# Nanobody design against a DUF4280 domain-containing protein

The target is a DUF4280 domain-containing protein from Myxococcota.

Target sequence, possibly one domain of the protein: MGSPVLHQGAMVQCPHGVPAQPIPSQVRVMTNNQPLLTQSDVFTIAGCPFQLPGPTPSPCVQVRWVTASLRVRASGVPVLLQTSSSLCLAGTQAPQGPALVAGVSPRVSAL

Starting nanobody, numbered sequentially rather than by an antibody scheme: EVQLVESGGGLVQAGGSLRLSCVASGITDWFTRNAWYRQPPGNERDWVATIRRSNTAMADSVKGRFTVSRDNAKNTLYLQMNSLEPEDTATYYCWDDRHRIWGQGTLVTVSS

Co-folded model of the target and the binder:
Amino acid sequence: MGSPVLHQGAMVQCPHGVPAQPIPSQVRVMTNNQPLLTQSDVFTIAGCPFQLPGPTPSPCVQVRWVTASLRVRASGVPVLLQTSSSLCLAGTQAPQGPALVAGVSPRVSAL
Amino acid sequence: EVQLVESGGGLVQAGGSLRLSCVASGITDWFTRNAWYRQPPGNERDWVATIRRSNTAMADSVKGRFTVSRDNAKNTLYLQMNSLEPEDTATYYCWDDRHRIWGQGTLVTVSS
């Protein structure tokens, strides 16, 4: 039983609906003509409007991936799966919830 | 008018359990992305749990002890808190991302 692998064309959003943009660390392993994304890839978020009461701005700025494929690697790093758990972090490094992953093509799956 | 009302807080001894409820009023189809936060006395409001449809996520500090769920028929979000510790003392707030609203909070006090 597997989960679709993430490629650069997948939609990843913070808990507040703002897209997170990947910068792929490798371009050799592909699906759908897009690089596979790995646990070490940087995902940045710009323009998140979230505020705590006060109001105190608390925008999500990055994604931290907690889990990745057990078996499949790209350039020595585990690839990300649609089911990979994550945390979106504020600039203070405070977690603000998981990323939402959508739009992943199911052509390639892994454990 | 859309409102969230938390309930179920109170005083409990360490090791005990509580179940918090958050009831939505004023709309019927609001459950897209919801969360629980908590604010310890004198501190910032911290994320505790998120639920989207059937998917849940918990902060590291509460994993294994708290679970989040909801009953769409009752427009109610729940937070089940087990194995409570004094560090869990806080006012607990529910959050609805679709309407960008907070509840008024319910106080949980955990005594040793």
């Amino acid at each position: 039983m597997g989960s679709p692998v993430l490629h650069q064309g997948a939609m990843v959003q913070c808990p507040h609906g703002v897209p997170a943009q990947p910068i792929p660390s490798q371009v050799r392993v592909m699906t759908n003509n897009q690089p596979l994304l790995t646990q070490s890839d940087v995902f940045t978020i710009a323009g998140c409007p979230f505020q705590l009461p006060g109001p105190t701005p608390s925008p999500c700025v990055q994604v931290r991936w907690v889990t990745a494929s057990l078996r499949v690697r790209a350039s020595g790093v585990p690839v990300l799966l649609q089911t990979s758990s994550s945390l979106c972090l504020a600039g203070t490094q405070a977690p603000q919830g998981p990323a939402l992953v959508a739009g992943v093509s199911p052509r390639v799956s892994a454990l | 008018e859309v409102q969230l009302v938390e309930s179920g807080g109170g005083l409990v001894q360490a090791g005990g359990s509580l179940r918090l409820s958050c009831v939505a009023s004023g709309i019927t189809d609001w459950f897209t992305r919801n969360a629980w936060y908590r604010q310890p006395p004198g501190n910032e409001r911290d994320w505790v749990a998120t639920i989207r449809r059937s998917n849940t996520a918990m902060a590291d500090s509460v994993k294994g002890r708290f679970t989040v769920s909801r009953d769409n028929a009752k427009n109610t979000l729940y937070l089940q808190m087990n194995s409570l510790e004094p560090e869990d003392t806080a006012t607990y707030y529910c959050w609805d991302d679709r309407h960008r609203i907070w509840g008024q909070g319910t106080l949980v006090t955990v005594s040793s």

All structures and binding outcomes here are computed predictions, and none has been measured.

## The binder's loops near target H16 and P98

Does replacing T with A at position 50 and D with Y at position 97 make the nanobody a weaker binder? Its T50, in CDR2, rests on target P98, and its D97, in CDR3, on target H16.

No, it is predicted to be a much stronger one, and this variant becomes the baseline. Y97 lies against target P15 and H16 and hydrogen-bonds to the Q96 backbone, while A50 only grazes P98. Elsewhere, binder R33 gains contact with target L100, and binder Y37 loses target F50. Tyrosine probably helps by bridging two target loops with its ring and hydroxyl, though A50 may share the credit.

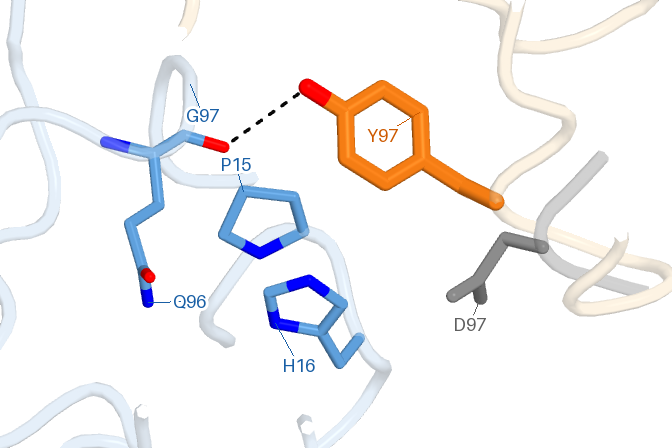
D to Y at binder position 97 beside target P15, H16 and Q96, with the old side chain gray, the new one orange and target residues blue. In every panel, a dashed line is a polar contact in that particular model; the discussion ignores those that don't recur across predictions.

How do Y to S at position 97 and R to K at position 100 compare with the baseline: better, worse or equivalent? Binder Y97 spans target P15, H16 and Q96, and binder R100 hydrogen-bonds to the H16 backbone.

The prediction is a far worse binder, with no reliable placement on the target. Serine keeps a hydroxyl but probably lacks the reach, and lysine keeps the charge but offers fewer ways to hydrogen-bond.

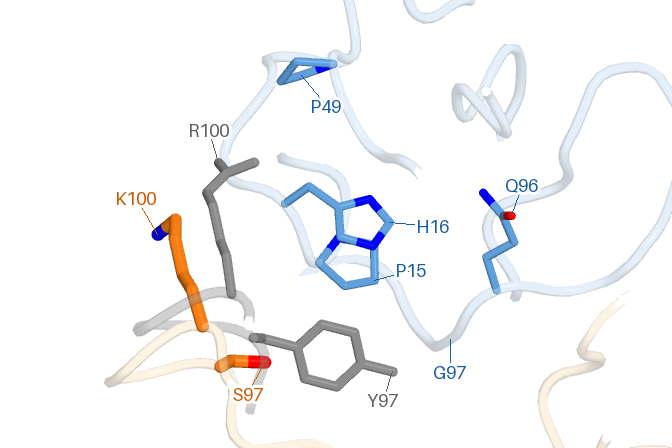
Y to S at binder position 97 and R to K at position 100, near target P15, H16, P49 and Q96.

Do R to E at position 33 and Y to F at position 97 strengthen the hold on the target? Binder R33, in CDR1, hydrogen-bonds to the target's P15 backbone and touches its L100, while Y97 bonds to the Q96 backbone.

No, predicted binding gets much weaker, and the binding position becomes uncertain. Glutamate cannot donate a hydrogen bond to a backbone carbonyl, and phenylalanine lacks tyrosine's hydroxyl. Either loss could be responsible.

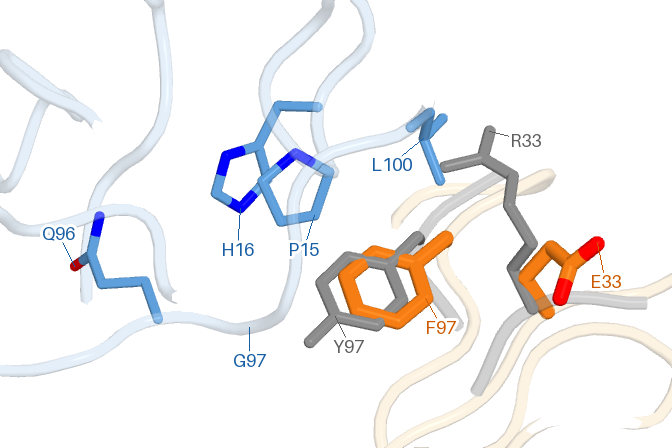
R to E at binder position 33 and Y to F at position 97, laid onto the baseline's pose near target P15, Q96 and L100.

What is the verdict on A to F at position 57 and R to N at position 100: a help, a hindrance or neither? Binder A57 sits against target P98, and R100 bonds to the target's H16 backbone.

They are a large predicted hindrance, leaving no dependable model of the complex. Asparagine may be too short to reach H16. Crowding by F57 is also possible, but the two effects cannot be separated.

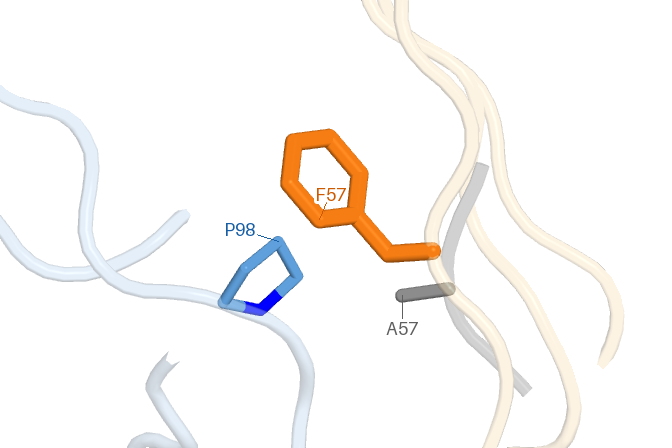
A to F at binder position 57, beside target P98.

Do R to I at position 52 and R to Y at position 100 weaken binding? Binder R52 just brushes target L100, and binder R100 has its hydrogen bond to target H16.

No, predicted binding is stronger, and both replacements join the baseline. I52 nestles against target P98 and L100. Binder Y100 gives up the hydrogen bond but lies against target H16 and P49, and binder W102 picks up target L52. Both new side chains plausibly suit these largely nonpolar surfaces better than arginine does.

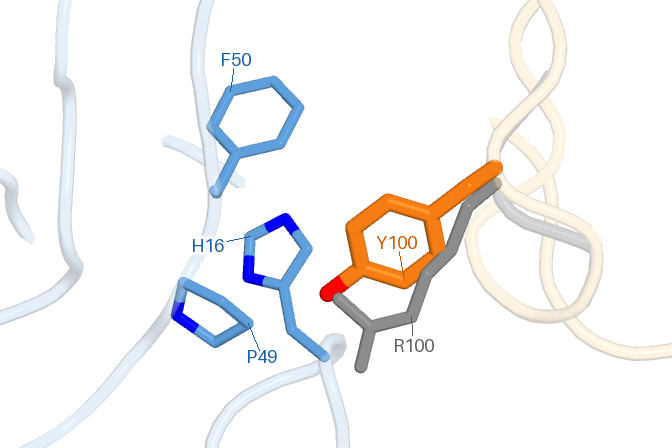
R to Y at binder position 100, near target H16, P49 and F50.

Do R to W at position 33 and Y to H at position 97 give a better, worse or equivalent binder? Both original residues meet target P15, with R33 also reaching L100 and Y97 reaching H16 and Q96.

The computed result is far worse, and the nanobody has no well-defined position. Both new rings can donate hydrogen bonds, but rigid tryptophan and shorter histidine may put their donors in unsuitable places.

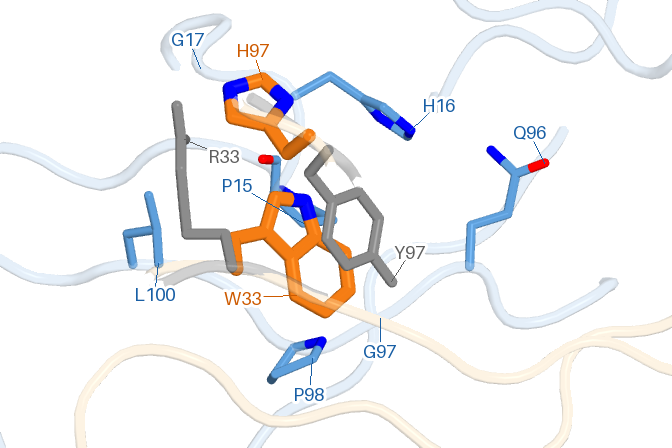
R to W at binder position 33 and Y to H at position 97, laid onto the baseline's pose near target P15, H16, Q96 and L100.

Do A to S at position 57 and Y to R at position 97 tighten the grip? Binder A57 touches target P98, and Y97 links target P15 and H16 with Q96.

No, the predicted grip is much weaker. S57 still touches P98, while R97 contacts H16 and bonds to its backbone but misses P15 and Q96. Binder R33 trades its bond to P15 for one to target Q13. Binder W95 gains contact with H16, and Y100 exchanges its packing there for a backbone hydrogen bond. The new bonds apparently fail to make up for losing the bridge between loops.

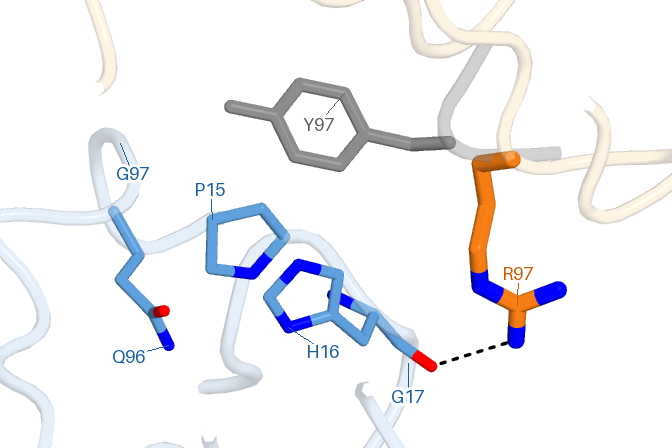
Y to R at binder position 97, near target P15, H16 and Q96.

## The target's P98 and L100 patch and the loop around P15

Are I to P at position 52 and Y to V at position 100 a help, a hindrance or neither? Binder I52 covers target P98 and L100, and binder Y100 covers target H16 and P49.

They are predicted to be a major hindrance, with no trustworthy bound arrangement. Proline may distort CDR2, and valine probably falls short of the surface that tyrosine covers.

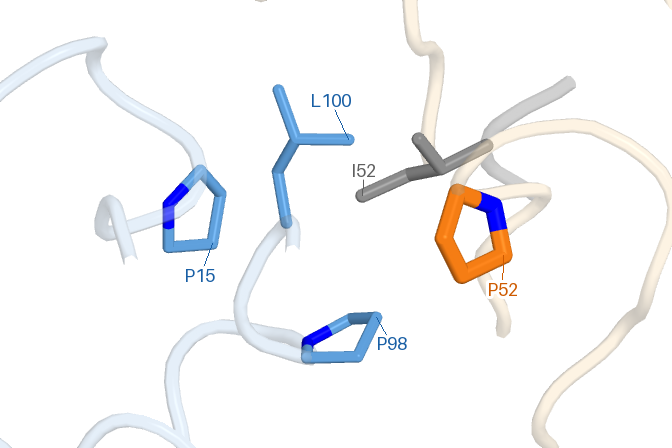
I to P at binder position 52, near target P15, P98 and L100.

Do A to L at position 50 and I to F at position 52 make a weaker binder? Binder A50 is only faintly in touch with target P98, while I52 meets both P98 and L100.

Yes, a much weaker one is predicted. L50 reaches target P15 and P98, but F52 keeps only L100. Binder W47 shifts from target L87 to P98, and Y97 loses its bond to Q96, although R33 gains one to target Q13. The added bulk seems to push neighboring contacts out of place.

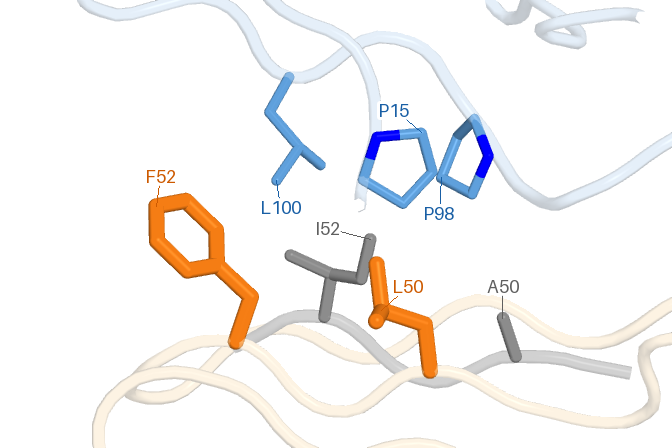
A to L at binder position 50 and I to F at position 52, near target P15, P98 and L100.

Is a variant with R to Y at position 33 and A to W at position 57 better, worse or equivalent? Binder R33 bonds to the target's P15 backbone and touches L100, and A57 touches target P98.

It is a worse binder in the prediction. Y33 keeps the L100 contact without the hydrogen bond, which is a likely cost. W57 still meets P98, so a large ring can be accommodated there, though it finds no new partner.

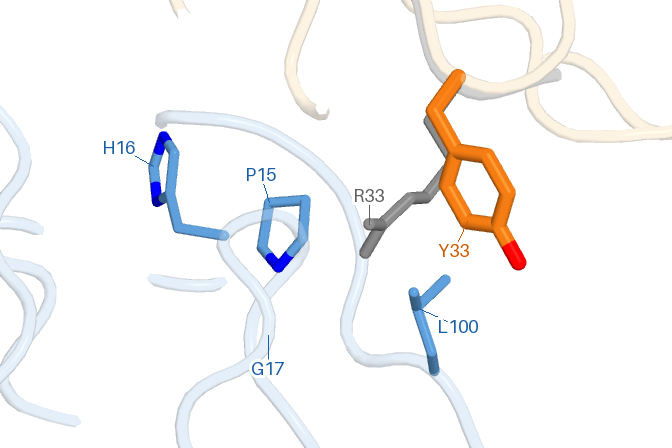
R to Y at binder position 33, near target P15, H16 and L100.

## The target's H16, P49 and F50 and their neighbors

Do W to Y at position 95 and Y to R at position 100 strengthen binding? Binder W95 leans on target F50, and Y100 on target H16 and P49.

No, predicted binding stays roughly where it was, and the baseline is kept. Y95 still meets F50, R100 regains its bond to the H16 backbone, and binder Y37 gains target L52. This suggests that either ring can serve at 95, and that hydrogen bonding can stand in for packing at 100, although opposing effects could be cancelling.

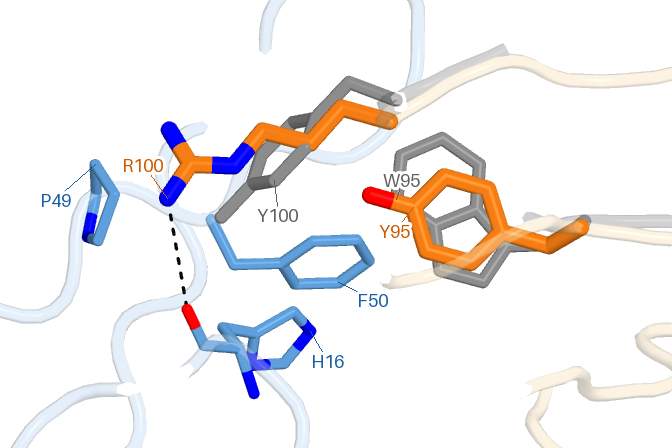
W to Y at binder position 95 and Y to R at position 100, near target H16, P49 and F50.

Does Y to L at both positions 97 and 100 help, hinder or do neither? Both binder tyrosines touch target H16, with Y97 also reaching P15 and Q96, and Y100 reaching P49.

It is expected to hinder greatly, and no convincing complex emerges. Leucine is nonpolar but has neither a flat ring nor a hydroxyl, so hydrophobicity alone seems insufficient for this pair.

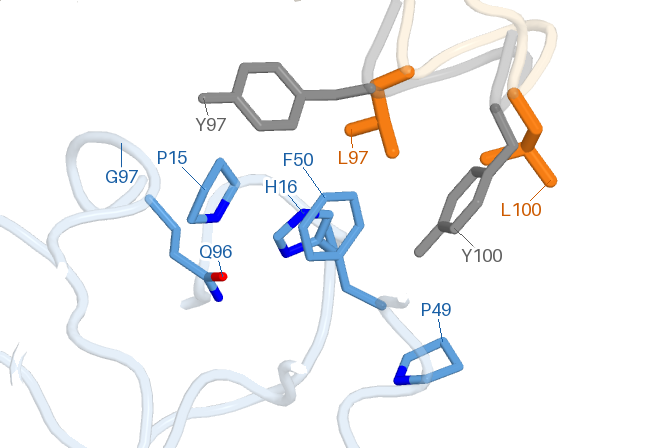
Y to L at binder positions 97 and 100, laid onto the baseline's pose near target P15, H16, P49 and Q96.

Do R to N at position 33 and A to F at position 57 loosen the hold? Binder R33 engages the target's P15 backbone and L100, and A57 rests on target P98.

Yes, the predicted hold is far weaker, and the placement is unresolved. Asparagine probably lacks arginine's reach. F57 appears in an earlier poor variant too, but the milder loss with W57 argues against blaming size alone.

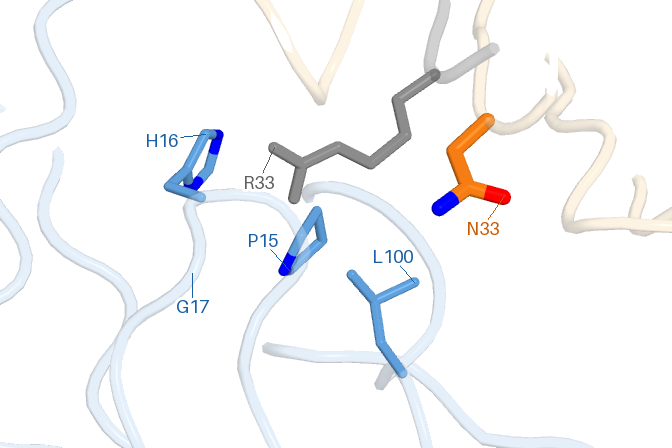
R to N at binder position 33, near target P15, H16 and L100.

Where do R to H at position 33 and Y to T at position 100 leave the binder: better, worse or equivalent? Its R33 meets target P15 and L100, and its Y100 meets target H16 and P49.

They leave it far worse by prediction, without a credible docked position. Both replacements shorten the side chain, which may put those target residues out of reach.

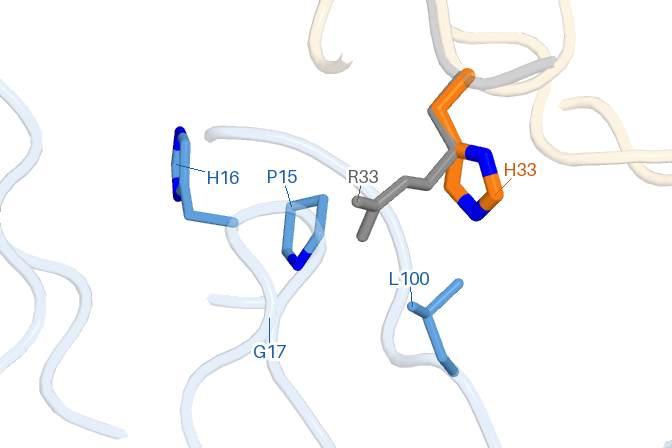
R to H at binder position 33 and Y to T at position 100, laid onto the baseline's pose near target P15, H16 and L100.

Do Y to F at position 97 and Y to W at position 100 improve binding? Binder Y97 lies on target P15 and H16 and bonds to Q96, while Y100 lies on H16 and P49.

No, modelled binding is much weaker, and the bound orientation is unclear. Keeping both positions aromatic is not enough. The missing hydroxyl at 97 is a plausible cause, though W100 may also fit poorly.

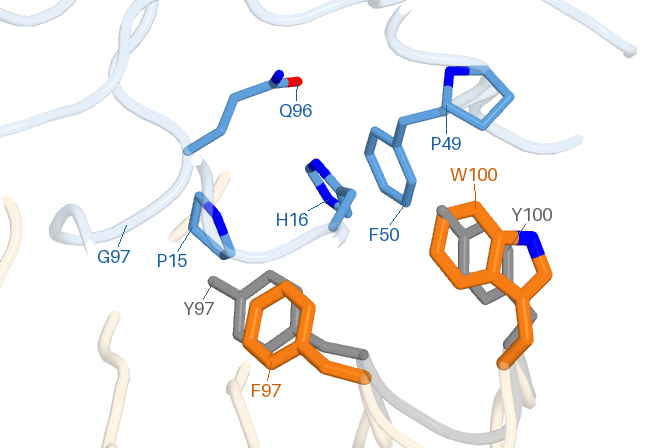
Y to F at binder position 97 and Y to W at position 100, near target P15, H16, P49 and Q96.

Would Y to N at position 97 and H to L at position 99 be a help, a hindrance or neither? Binder Y97 contacts target P15, H16 and Q96, whereas H99 has no lasting contact with the target.

They are a severe predicted hindrance, and the model cannot place the binder with assurance. Losing tyrosine's ring and reach is the likelier cause, but L99 could alter the shape of CDR3.

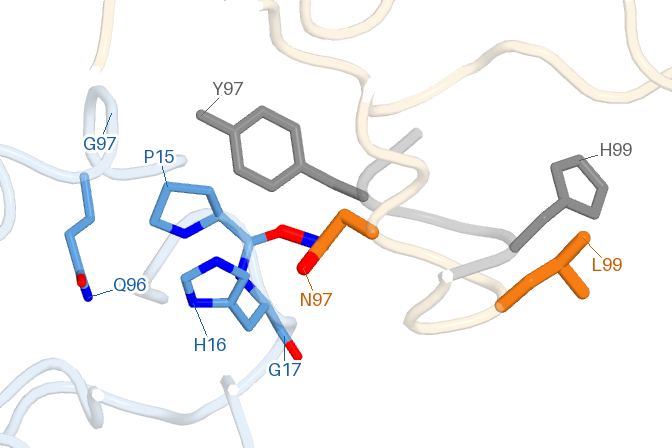
Y to N at binder position 97 and H to L at position 99, near target P15, H16 and Q96.

## The whole interface

The best design carries T to A at position 50, R to I at position 52, D to Y at position 97 and R to Y at position 100. It is predicted to bind far better than the starting nanobody, and its interface is modelled with confidence.

Final sequence: EVQLVESGGGLVQAGGSLRLSCVASGITDWFTRNAWYRQPPGNERDWVAAIIRSNTAMADSVKGRFTVSRDNAKNTLYLQMNSLEPEDTATYYCWDYRHYIWGQGTLVTVSS

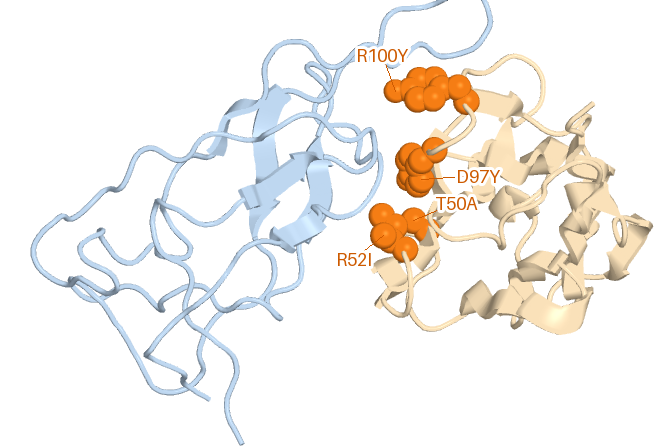
The final complex, with the target pale blue, the binder pale orange and side chains that differ from the start as orange spheres.

The predictions favor a binder that combines hydrogen bonds to the target's backbone with close packing against its proline-rich loops. Binder Y97 joins target P15 and H16 to Q96, and binder R33 bonds to P15 while touching L100. Every variant replacing either residue falls behind, though each also carries another replacement.

In CDR2, the predictions favor small A50, branched nonpolar I52 and small A57 around target P98 and L100. At binder position 100, they favor tyrosine against target H16 and P49, with arginine a plausible alternative. At 95, tryptophan or tyrosine serves against target F50.

The binder's framework supplies the rest, although no variant tests it. W47 covers target L87 and P95 through G97, Y37 meets F50, R45 meets P53, and W102 covers F50, L52 and P53.

The predictions weigh against enlarging binder positions 50 and 52 together, putting short side chains at 100, and giving up the backbone hydrogen bonds made by R33 and Y97.